Designing a minibinder against a thiamine pyrophosphate-binding protein

The target is a thiamine pyrophosphate-binding protein from Actinomycetes.

Target sequence: MSTTLTLAERLRGAGFDCALGVPDSHLTTLIDHLDQAMPVHLAPREDAAVAAAVGMSIAGGRPLLFMKNAGLFTTGDALTSLAADAAVPLALLVGWAGTGTDRLPHHTVTGERTTDFLTGLGVAWSTPDRTGDLDTWFSAHRDTGRHCALLIQPGGLH

Starting binder: MKKIPEKFRKIAEELFDEPVSEDEIDVVGLSNPHLKEPTDIRIKIRGEKLTVNIPPGHLAIYYKGKVKTIPLSEVN

Co-folded model of the target and the binder:
Amino acid sequence: MSTTLTLAERLRGAGFDCALGVPDSHLTTLIDHLDQAMPVHLAPREDAAVAAAVGMSIAGGRPLLFMKNAGLFTTGDALTSLAADAAVPLALLVGWAGTGTDRLPHHTVTGERTTDFLTGLGVAWSTPDRTGDLDTWFSAHRDTGRHCALLIQPGGLH
Amino acid sequence: MKKIPEKFRKIAEELFDEPVSEDEIDVVGLSNPHLKEPTDIRIKIRGEKLTVNIPPGHLAIYYKGKVKTIPLSEVN
């Protein structure tokens, strides 16, 4: 058994039965590792991924959503009306473009607004280095009925 | 150890017109009812890769290699 767990290993131990999302270059390696342990599904758009995850969740599934922050901005309706009406707390991995090593000008605004967006929607958020055990962190938010998002910075993440 | 609510097993029996065990079905998606067009989701399930076309406001249920959809209003 490894004495230090990678982020992928930590996520595999967090009780998800699949991952679902839109591919993002900052998340590719992580998602490839998850694919070794659980089914990975792909949606054509981020709001479609959220809707599909709601459907899986009302049937007792525990999907882990993935997308980049720009795509997250398109999910506001699905997260606040569709998922809330179904009483379905969702878990997200969000590529946090415009932070870390990614300083492209058109990414900077979206990078800076990502946490404001999540907070405004009532979505709890954190980074992998601040959560401790991920099963515990995700479960705490699920148990209180709150969506939660793990923000993944480009260039330095495991 | 995914436990699907009994209502989904009964819905699957109606959709697929045969007796269904709960361990043979999966709910594989939902499409936002506010959309005007069906949504395609690419899923990996039980060793298969499928593209599932989901009309707005419908839930998609997988059973033995097939997917069928039902309006979410009928799941209540």

All structures and binding changes described here are computer predictions, not laboratory measurements.

1. Q: What do the binder mutations I4V, N32S and I43K do? Ile4 grazes target Ala59, Asn32 skims target Ala51, Asp77, Ala78 and Leu82, and Ile43 rests on target His41. A: The modelled interaction gets much weaker, so the starting binder remains the working design. The variant cannot be placed reliably on the target. A charge at position 43 may spoil the packing there, but no mutation is tested alone.

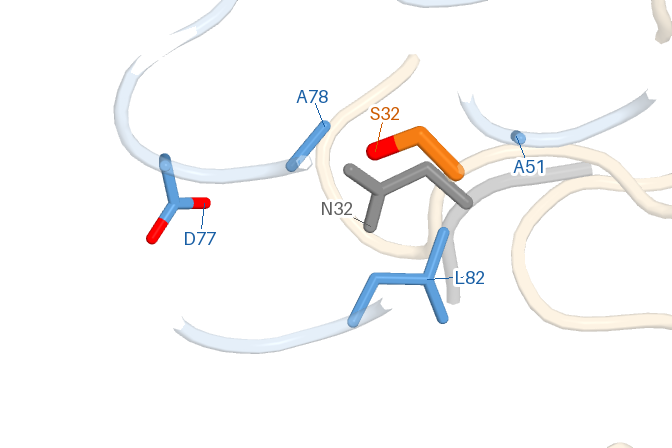
N32S beside target Ala51, Asp77, Ala78 and Leu82, with the old side chain gray, the new one orange and target residues blue. Throughout, dashed lines are the polar contacts of just the one model drawn; the description keeps to bonds found in a majority of the models.

2. Q: How do K3I, F8I and L30T fare? Lys3 brushes target Ala59 and Gly60, while Phe8 covers target Ile58 and Ala59. Leu30 lies against target Val54, Gly55 and Leu82, and shares a backbone hydrogen bond with target Ala52. A: They are predicted to impair binding. Ile8 only grazes Ala59. Thr30 keeps the bond and meets target Ala51 and Gly55, but loses Val54 and Leu82. The smaller side chains probably sacrifice hydrophobic packing, although binder Thr39 gains contact with target Ala48.

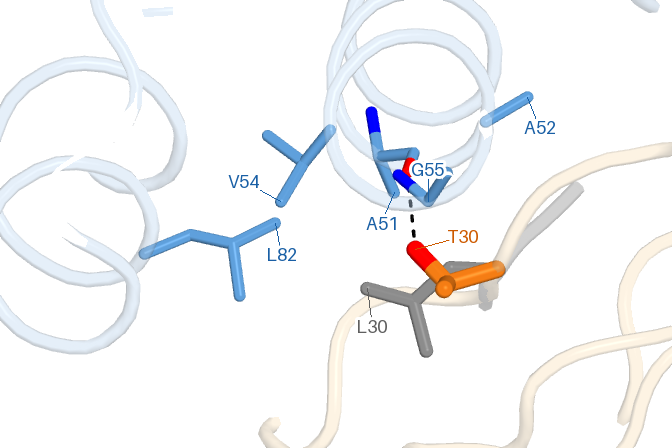
L30T with target Ala51, Ala52, Val54, Gly55 and Leu82.

3. Q: What about T39V and I43L in the binder's second strand, where Thr39 contacts target Pro44 and Ile43 contacts target His41? A: The pair is computed to be favorable, and this variant becomes the working design. Val39 settles against target Ala48, while Leu43 stays on His41. Replacing a hydroxyl with a methyl may suit the nonpolar patch at Ala48, though either mutation could be responsible.

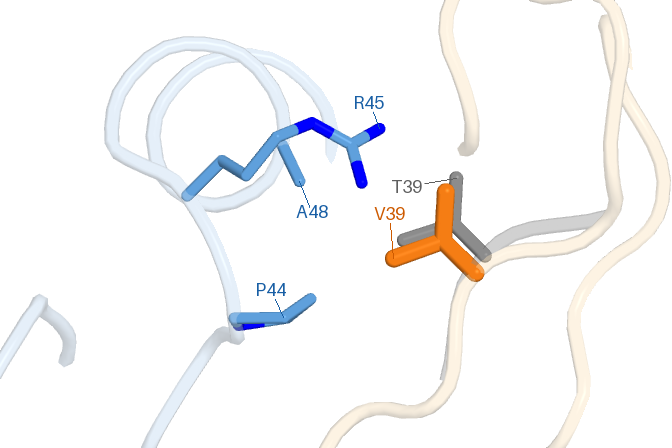
T39V with target Pro44, Arg45 and Ala48.

4. Q: What follows from P5A, V28T and L72Y? Pro5 sits against target Ala59, while Val28 and Leu72 lightly touch target Met56 and Ile58, respectively. A: Predicted binding is about the same, and the mutations are not kept. Ala5 has no lasting contact, Thr28 brushes target Ala52 and Met56, and Tyr72 leans on Ile58. A loss and a gain may cancel.

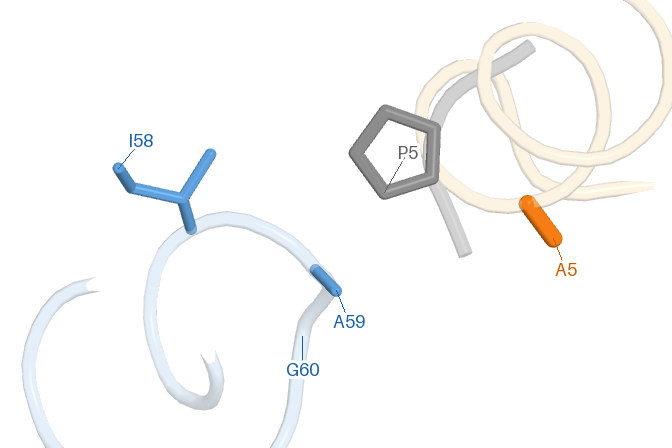
P5A with target Ile58, Ala59 and Gly60.

5. Q: What happens with L30K, D40N and R42H? Leu30 occupies the target's Val54 and Leu82 patch, and Asp40 skims target Leu42 and Pro44. Arg42 lies against target Leu42, their backbones hydrogen-bonded. A: The modelled interaction becomes far weaker, with no dependable binding geometry. Burying a charged lysine in a hydrophobic patch is a plausible cause, although the other mutations may contribute.

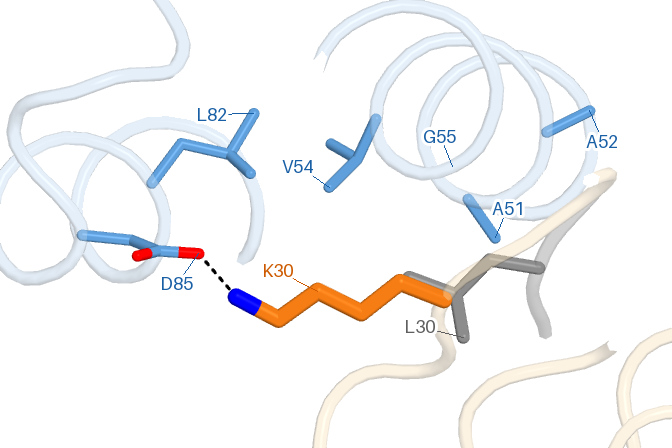
L30K with target Ala51, Ala52, Val54, Gly55, Leu82 and Asp85.

6. Q: How does the design respond to K3R and D40S? Lys3 faintly contacts target Ala59 and Gly60, as Asp40 does target Leu42 and Pro44. A: Computed binding is essentially unchanged, and the working design stands. Arg3 grazes Ala59 and Ser40 retains both light contacts, suggesting that neither side chain bears much load.

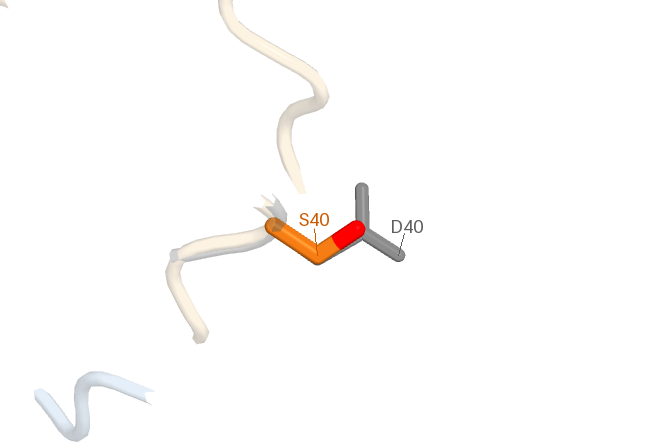
D40S, with no target residue near enough to draw.

7. Q: What is the effect of I4L and L30V? Ile4 just reaches target Ala59 from a loop, while Leu30, in the first strand, nestles against target Val54, Gly55 and Leu82. A: The pair is predicted to impair binding severely, and no reliable complex emerges. Valine is shorter than leucine and branches next to the backbone, so it may fit poorly despite being hydrophobic.

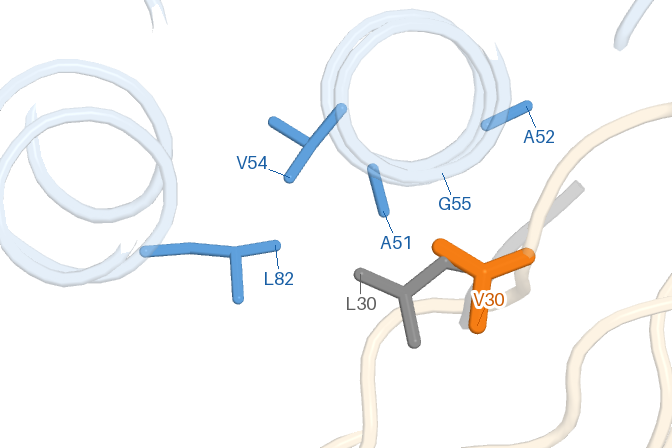
L30V with target Ala51, Ala52, Val54, Gly55 and Leu82.

8. Q: What do P5W and S31A bring? Pro5 rests on target Ala59, and Ser31 brushes target Ala51. A: Together they are computed to be highly unfavorable, leaving the binder's placement uncertain. Tryptophan may crowd the loop, or the serine hydroxyl may matter, but there are no trustworthy new contacts to settle the question.

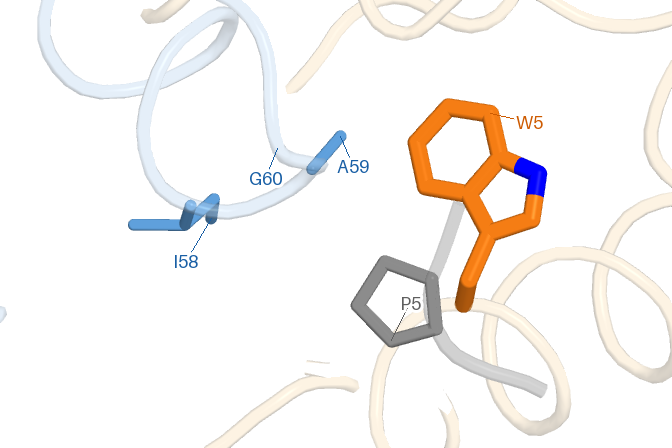
P5W laid onto the earlier design's pose, with target Ile58, Ala59 and Gly60.

9. Q: How do L35S, R42K and L43I compare with the working design? Leu35, in a loop, grazes target Arg45 and Asp47. Arg42 pairs with target Leu42, and Leu43 lies on target His41. A: The modelled interaction gets stronger, and all three mutations carry forward. Ser35 makes no lasting contact, Lys42 keeps the backbone bond without arginine's packing, and the restored Ile43 still meets His41. Removing a greasy side chain from charged surroundings may help, but no new contact explains the gain.

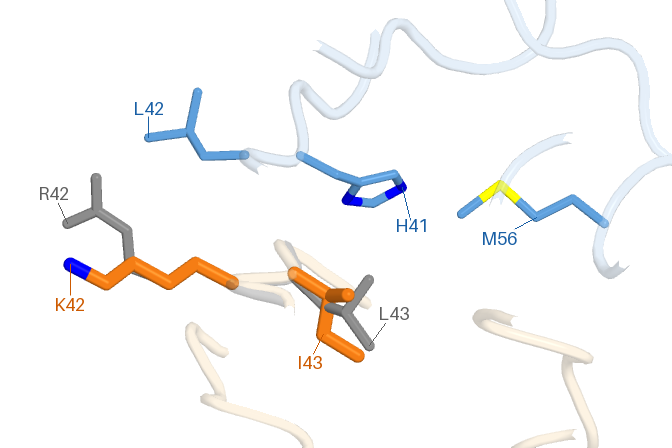
R42K and L43I with target His41, Leu42 and Met56.

10. Q: What comes of F8K, L30V and K42N? Phe8, in the binder's helix, covers target Ile58 and Ala59. Leu30 meets target Val54, Gly55 and Leu82, and Lys42 bonds to the backbone of target Leu42. A: Predicted binding is greatly impaired, and the binder finds no convincing position. Two hydrophobic contact points are altered at once, which probably matters, though their shares cannot be separated.

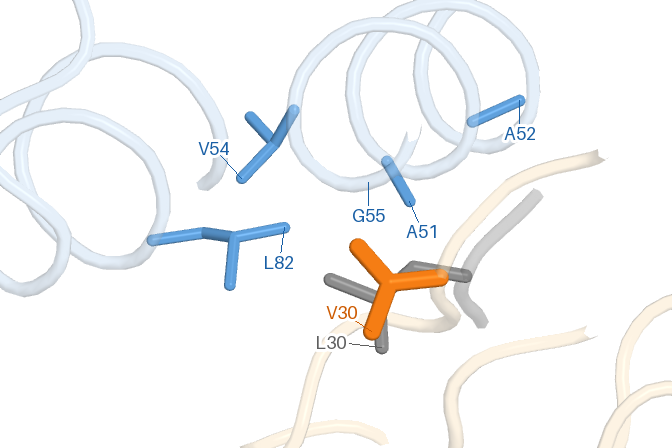
L30V beside target Ala51, Ala52, Val54, Gly55 and Leu82.

11. Q: What about K3S and L30W? Lys3 skims target Ala59 and Gly60, and Leu30 sits on target Val54, Gly55 and Leu82. A: This variant is computed to be unfavorable. Trp30 keeps leucine's contacts and adds target Ala51, but Ser3 loses touch with the target and binder Lys44 leaves target Pro39. The bulky ring may disturb the fit elsewhere.

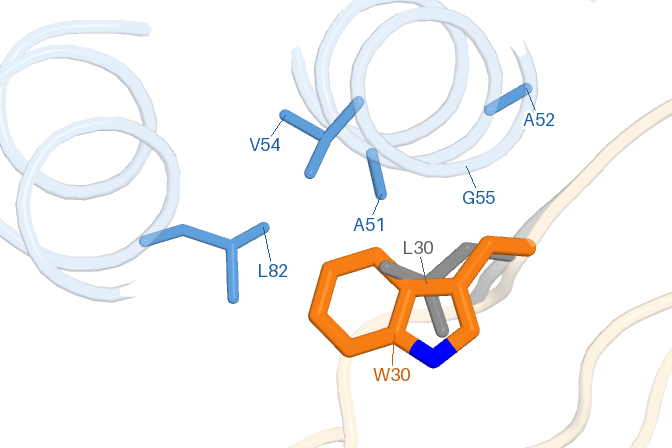
L30W with target Ala51, Ala52, Val54, Gly55 and Leu82.

12. Q: What does K42R do alone, given that Lys42 shares a backbone hydrogen bond with target Leu42? A: The modelled interaction holds about level, so lysine stays. Arginine preserves the bond and regains packing against Leu42, apparently to little effect. This suggests that R42K contributed little to variant 9.

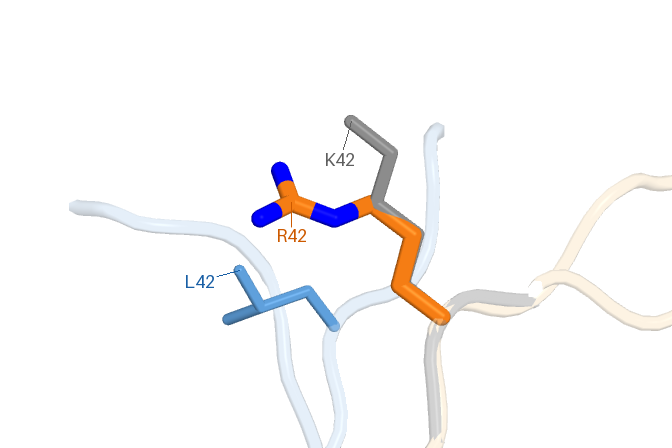
K42R with target Leu42.

13. Q: How do V28F and K42E fare? Val28 brushes target Met56, and Lys42 pairs with the backbone of target Leu42. A: They are predicted to impair binding sharply. Phe28 presses on Met56, and Glu42 keeps the bond while packing against Leu42. However, binder Lys2 loses target Gly60, and binder Val27 loses target Gly55. The ring may displace its neighbors, or the charge reversal may be costly.

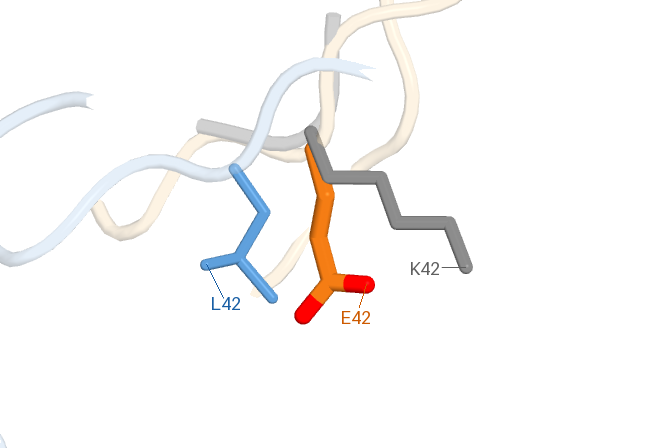
K42E with target Leu42.

14. Q: What happens with D40E and K49E? Asp40 grazes target Pro44, while Lys49, in the third strand, has no regular target contact. A: The modelled interaction gets weaker. Contacts at both positions are unchanged, yet binder Val27 and Lys44 lose their packing against target Gly55 and Pro39, respectively. The effect seems indirect, perhaps arising from the more negative net charge.

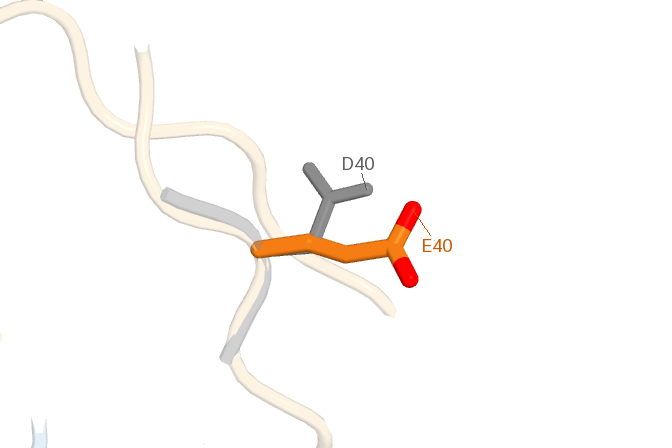
D40E, with no target residue near enough to draw.

15. Q: What does L30I do by itself? Leu30 contacts target Val54, Gly55 and Leu82 and bonds to the backbone of target Ala52. A: The mutation is computed to be strongly unfavorable. Ile30 retains these contacts and adds target Ala51, but binder Val27 and Leu59 both lose Gly55. Branching next to the backbone may shift how the strand sits, consistent with the weaker predictions for the valine and threonine variants.

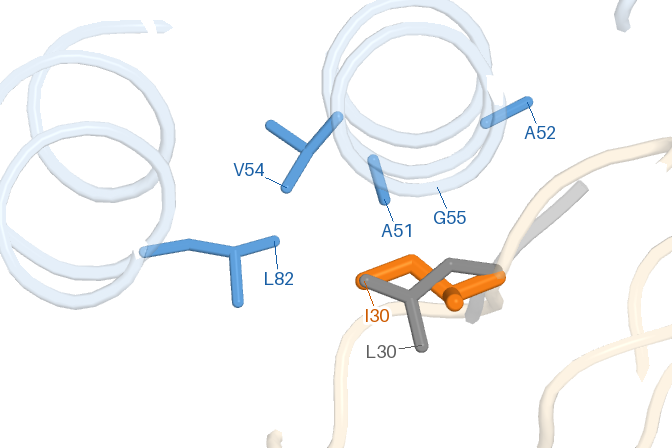
L30I with target Ala51, Ala52, Val54, Gly55 and Leu82.

16. Q: What is the effect of K44I? Lys44, in the second strand, forms a salt bridge with target Asp35, lies along target Pro39 and makes a backbone hydrogen bond to target His41. A: It is predicted to impair binding. Ile44 keeps only the hydrogen bond, so lysine's positive charge and long reach probably account for the difference.

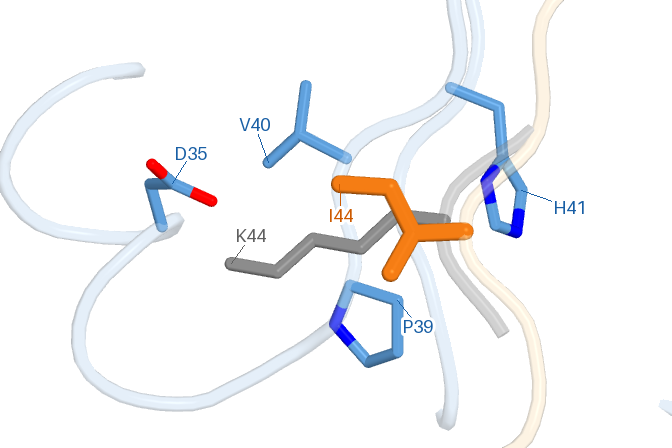
K44I with target Asp35, Pro39, Val40 and His41.

17. Q: What follows from V27I, D40W and I41V? Val27 rests on target Gly55 and Ala59, Asp40 skims target Pro44, and Ile41 fits against target Ala43 and Ala52. A: A much weaker modelled interaction results, with no well-defined arrangement. These small target residues may demand closely matched side chains, but the added tryptophan could also be responsible.

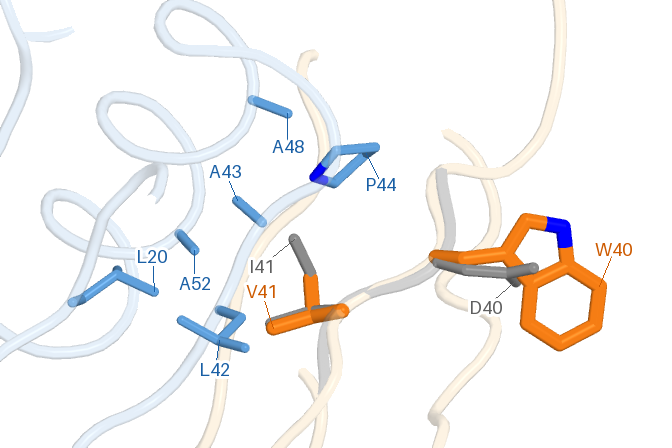
I41V and D40W with target Leu20, Leu42, Ala43, Pro44, Ala48 and Ala52.

18. Q: How does the design respond to G29L? Gly29, in the first strand, lightly touches target Ala52, Gly55 and Met56. A: The mutation is predicted to improve binding and joins the working design. Leu29 packs against Met56, as does binder Val27, which leaves target Gly55 and Ala59. Binder Val28 gains a backbone hydrogen bond with Met56 and contact with Ala59, while binder Leu30 loses Gly55. Leucine probably gives the methionine a hydrophobic partner that glycine cannot offer, reseating the strand.

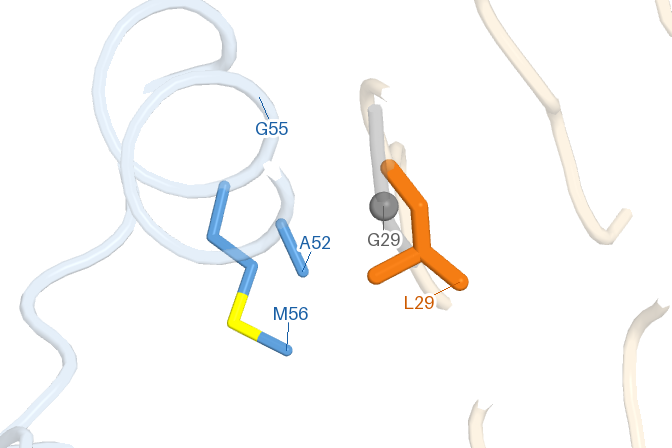
G29L with target Ala52, Gly55 and Met56.

19. Q: What do L29G, P33L and K36D do? Leu29 lies on target Met56, Pro33 lies on target Leu82, and Lys36 has no lasting contact. A: The combination is computed to be very unfavorable and is not kept. The binder shifts. Leu33 still meets Leu82, Gly29 bonds to Met56's backbone, and other contacts form, but binder Val28 and Leu30 lose their backbone bonds to target Met56 and Ala52. Removing Leu29 likely contributes, given its predicted benefit alone.

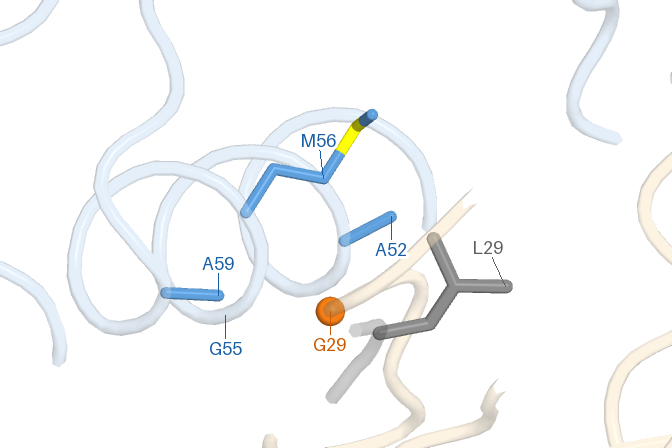
L29G with target Ala52, Gly55, Met56 and Ala59.

The best design is variant 18, which differs from the start by G29L, L35S, T39V and R42K. Its modelled interaction is far stronger than the starting binder's, and its interface is predicted with confidence.

Final binder: MKKIPEKFRKIAEELFDEPVSEDEIDVVLLSNPHSKEPVDIKIKIRGEKLTVNIPPGHLAIYYKGKVKTIPLSEVN

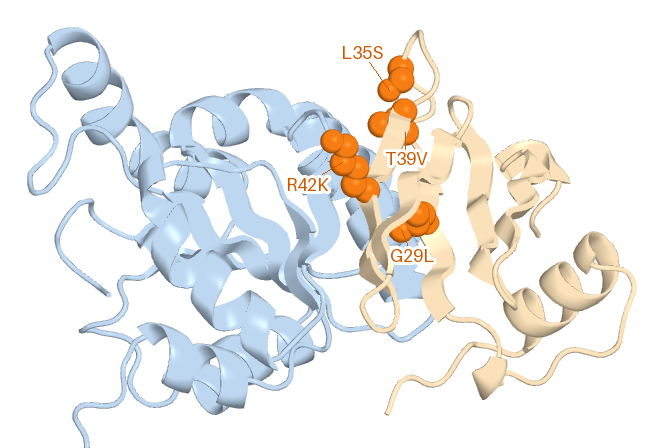
The final complex, with the target pale blue, the binder pale orange and side chains that differ from the start as orange spheres.

The predictions favor a binder that lays a hydrophobic strand against the target helix bearing Ala52 to Ala59, held by backbone hydrogen bonds from binder Val28 and Leu30. They favor leucine at position 29 for target Met56, and leucine at position 30 for target Val54 and Leu82. Around this core, binder Pro5 and Phe8 cover the target's Ile58 and Ala59 patch, binder Pro33 meets target Leu82, and binder His34 hydrogen-bonds to target Asp77.

On the binder's second strand, the favored design has nonpolar side chains at 39, 41 and 43, facing target Pro44, Ala43 and His41. Lysine or arginine serves at 42, and lysine at 44 reaches target Asp35. The predictions argue most clearly against replacing binder Leu30, even with isoleucine, and against giving up the Lys44 salt bridge. More tentatively, since these mutations come in groups, they discourage charges at hydrophobic contacts and acidic replacements for the binder's lysines.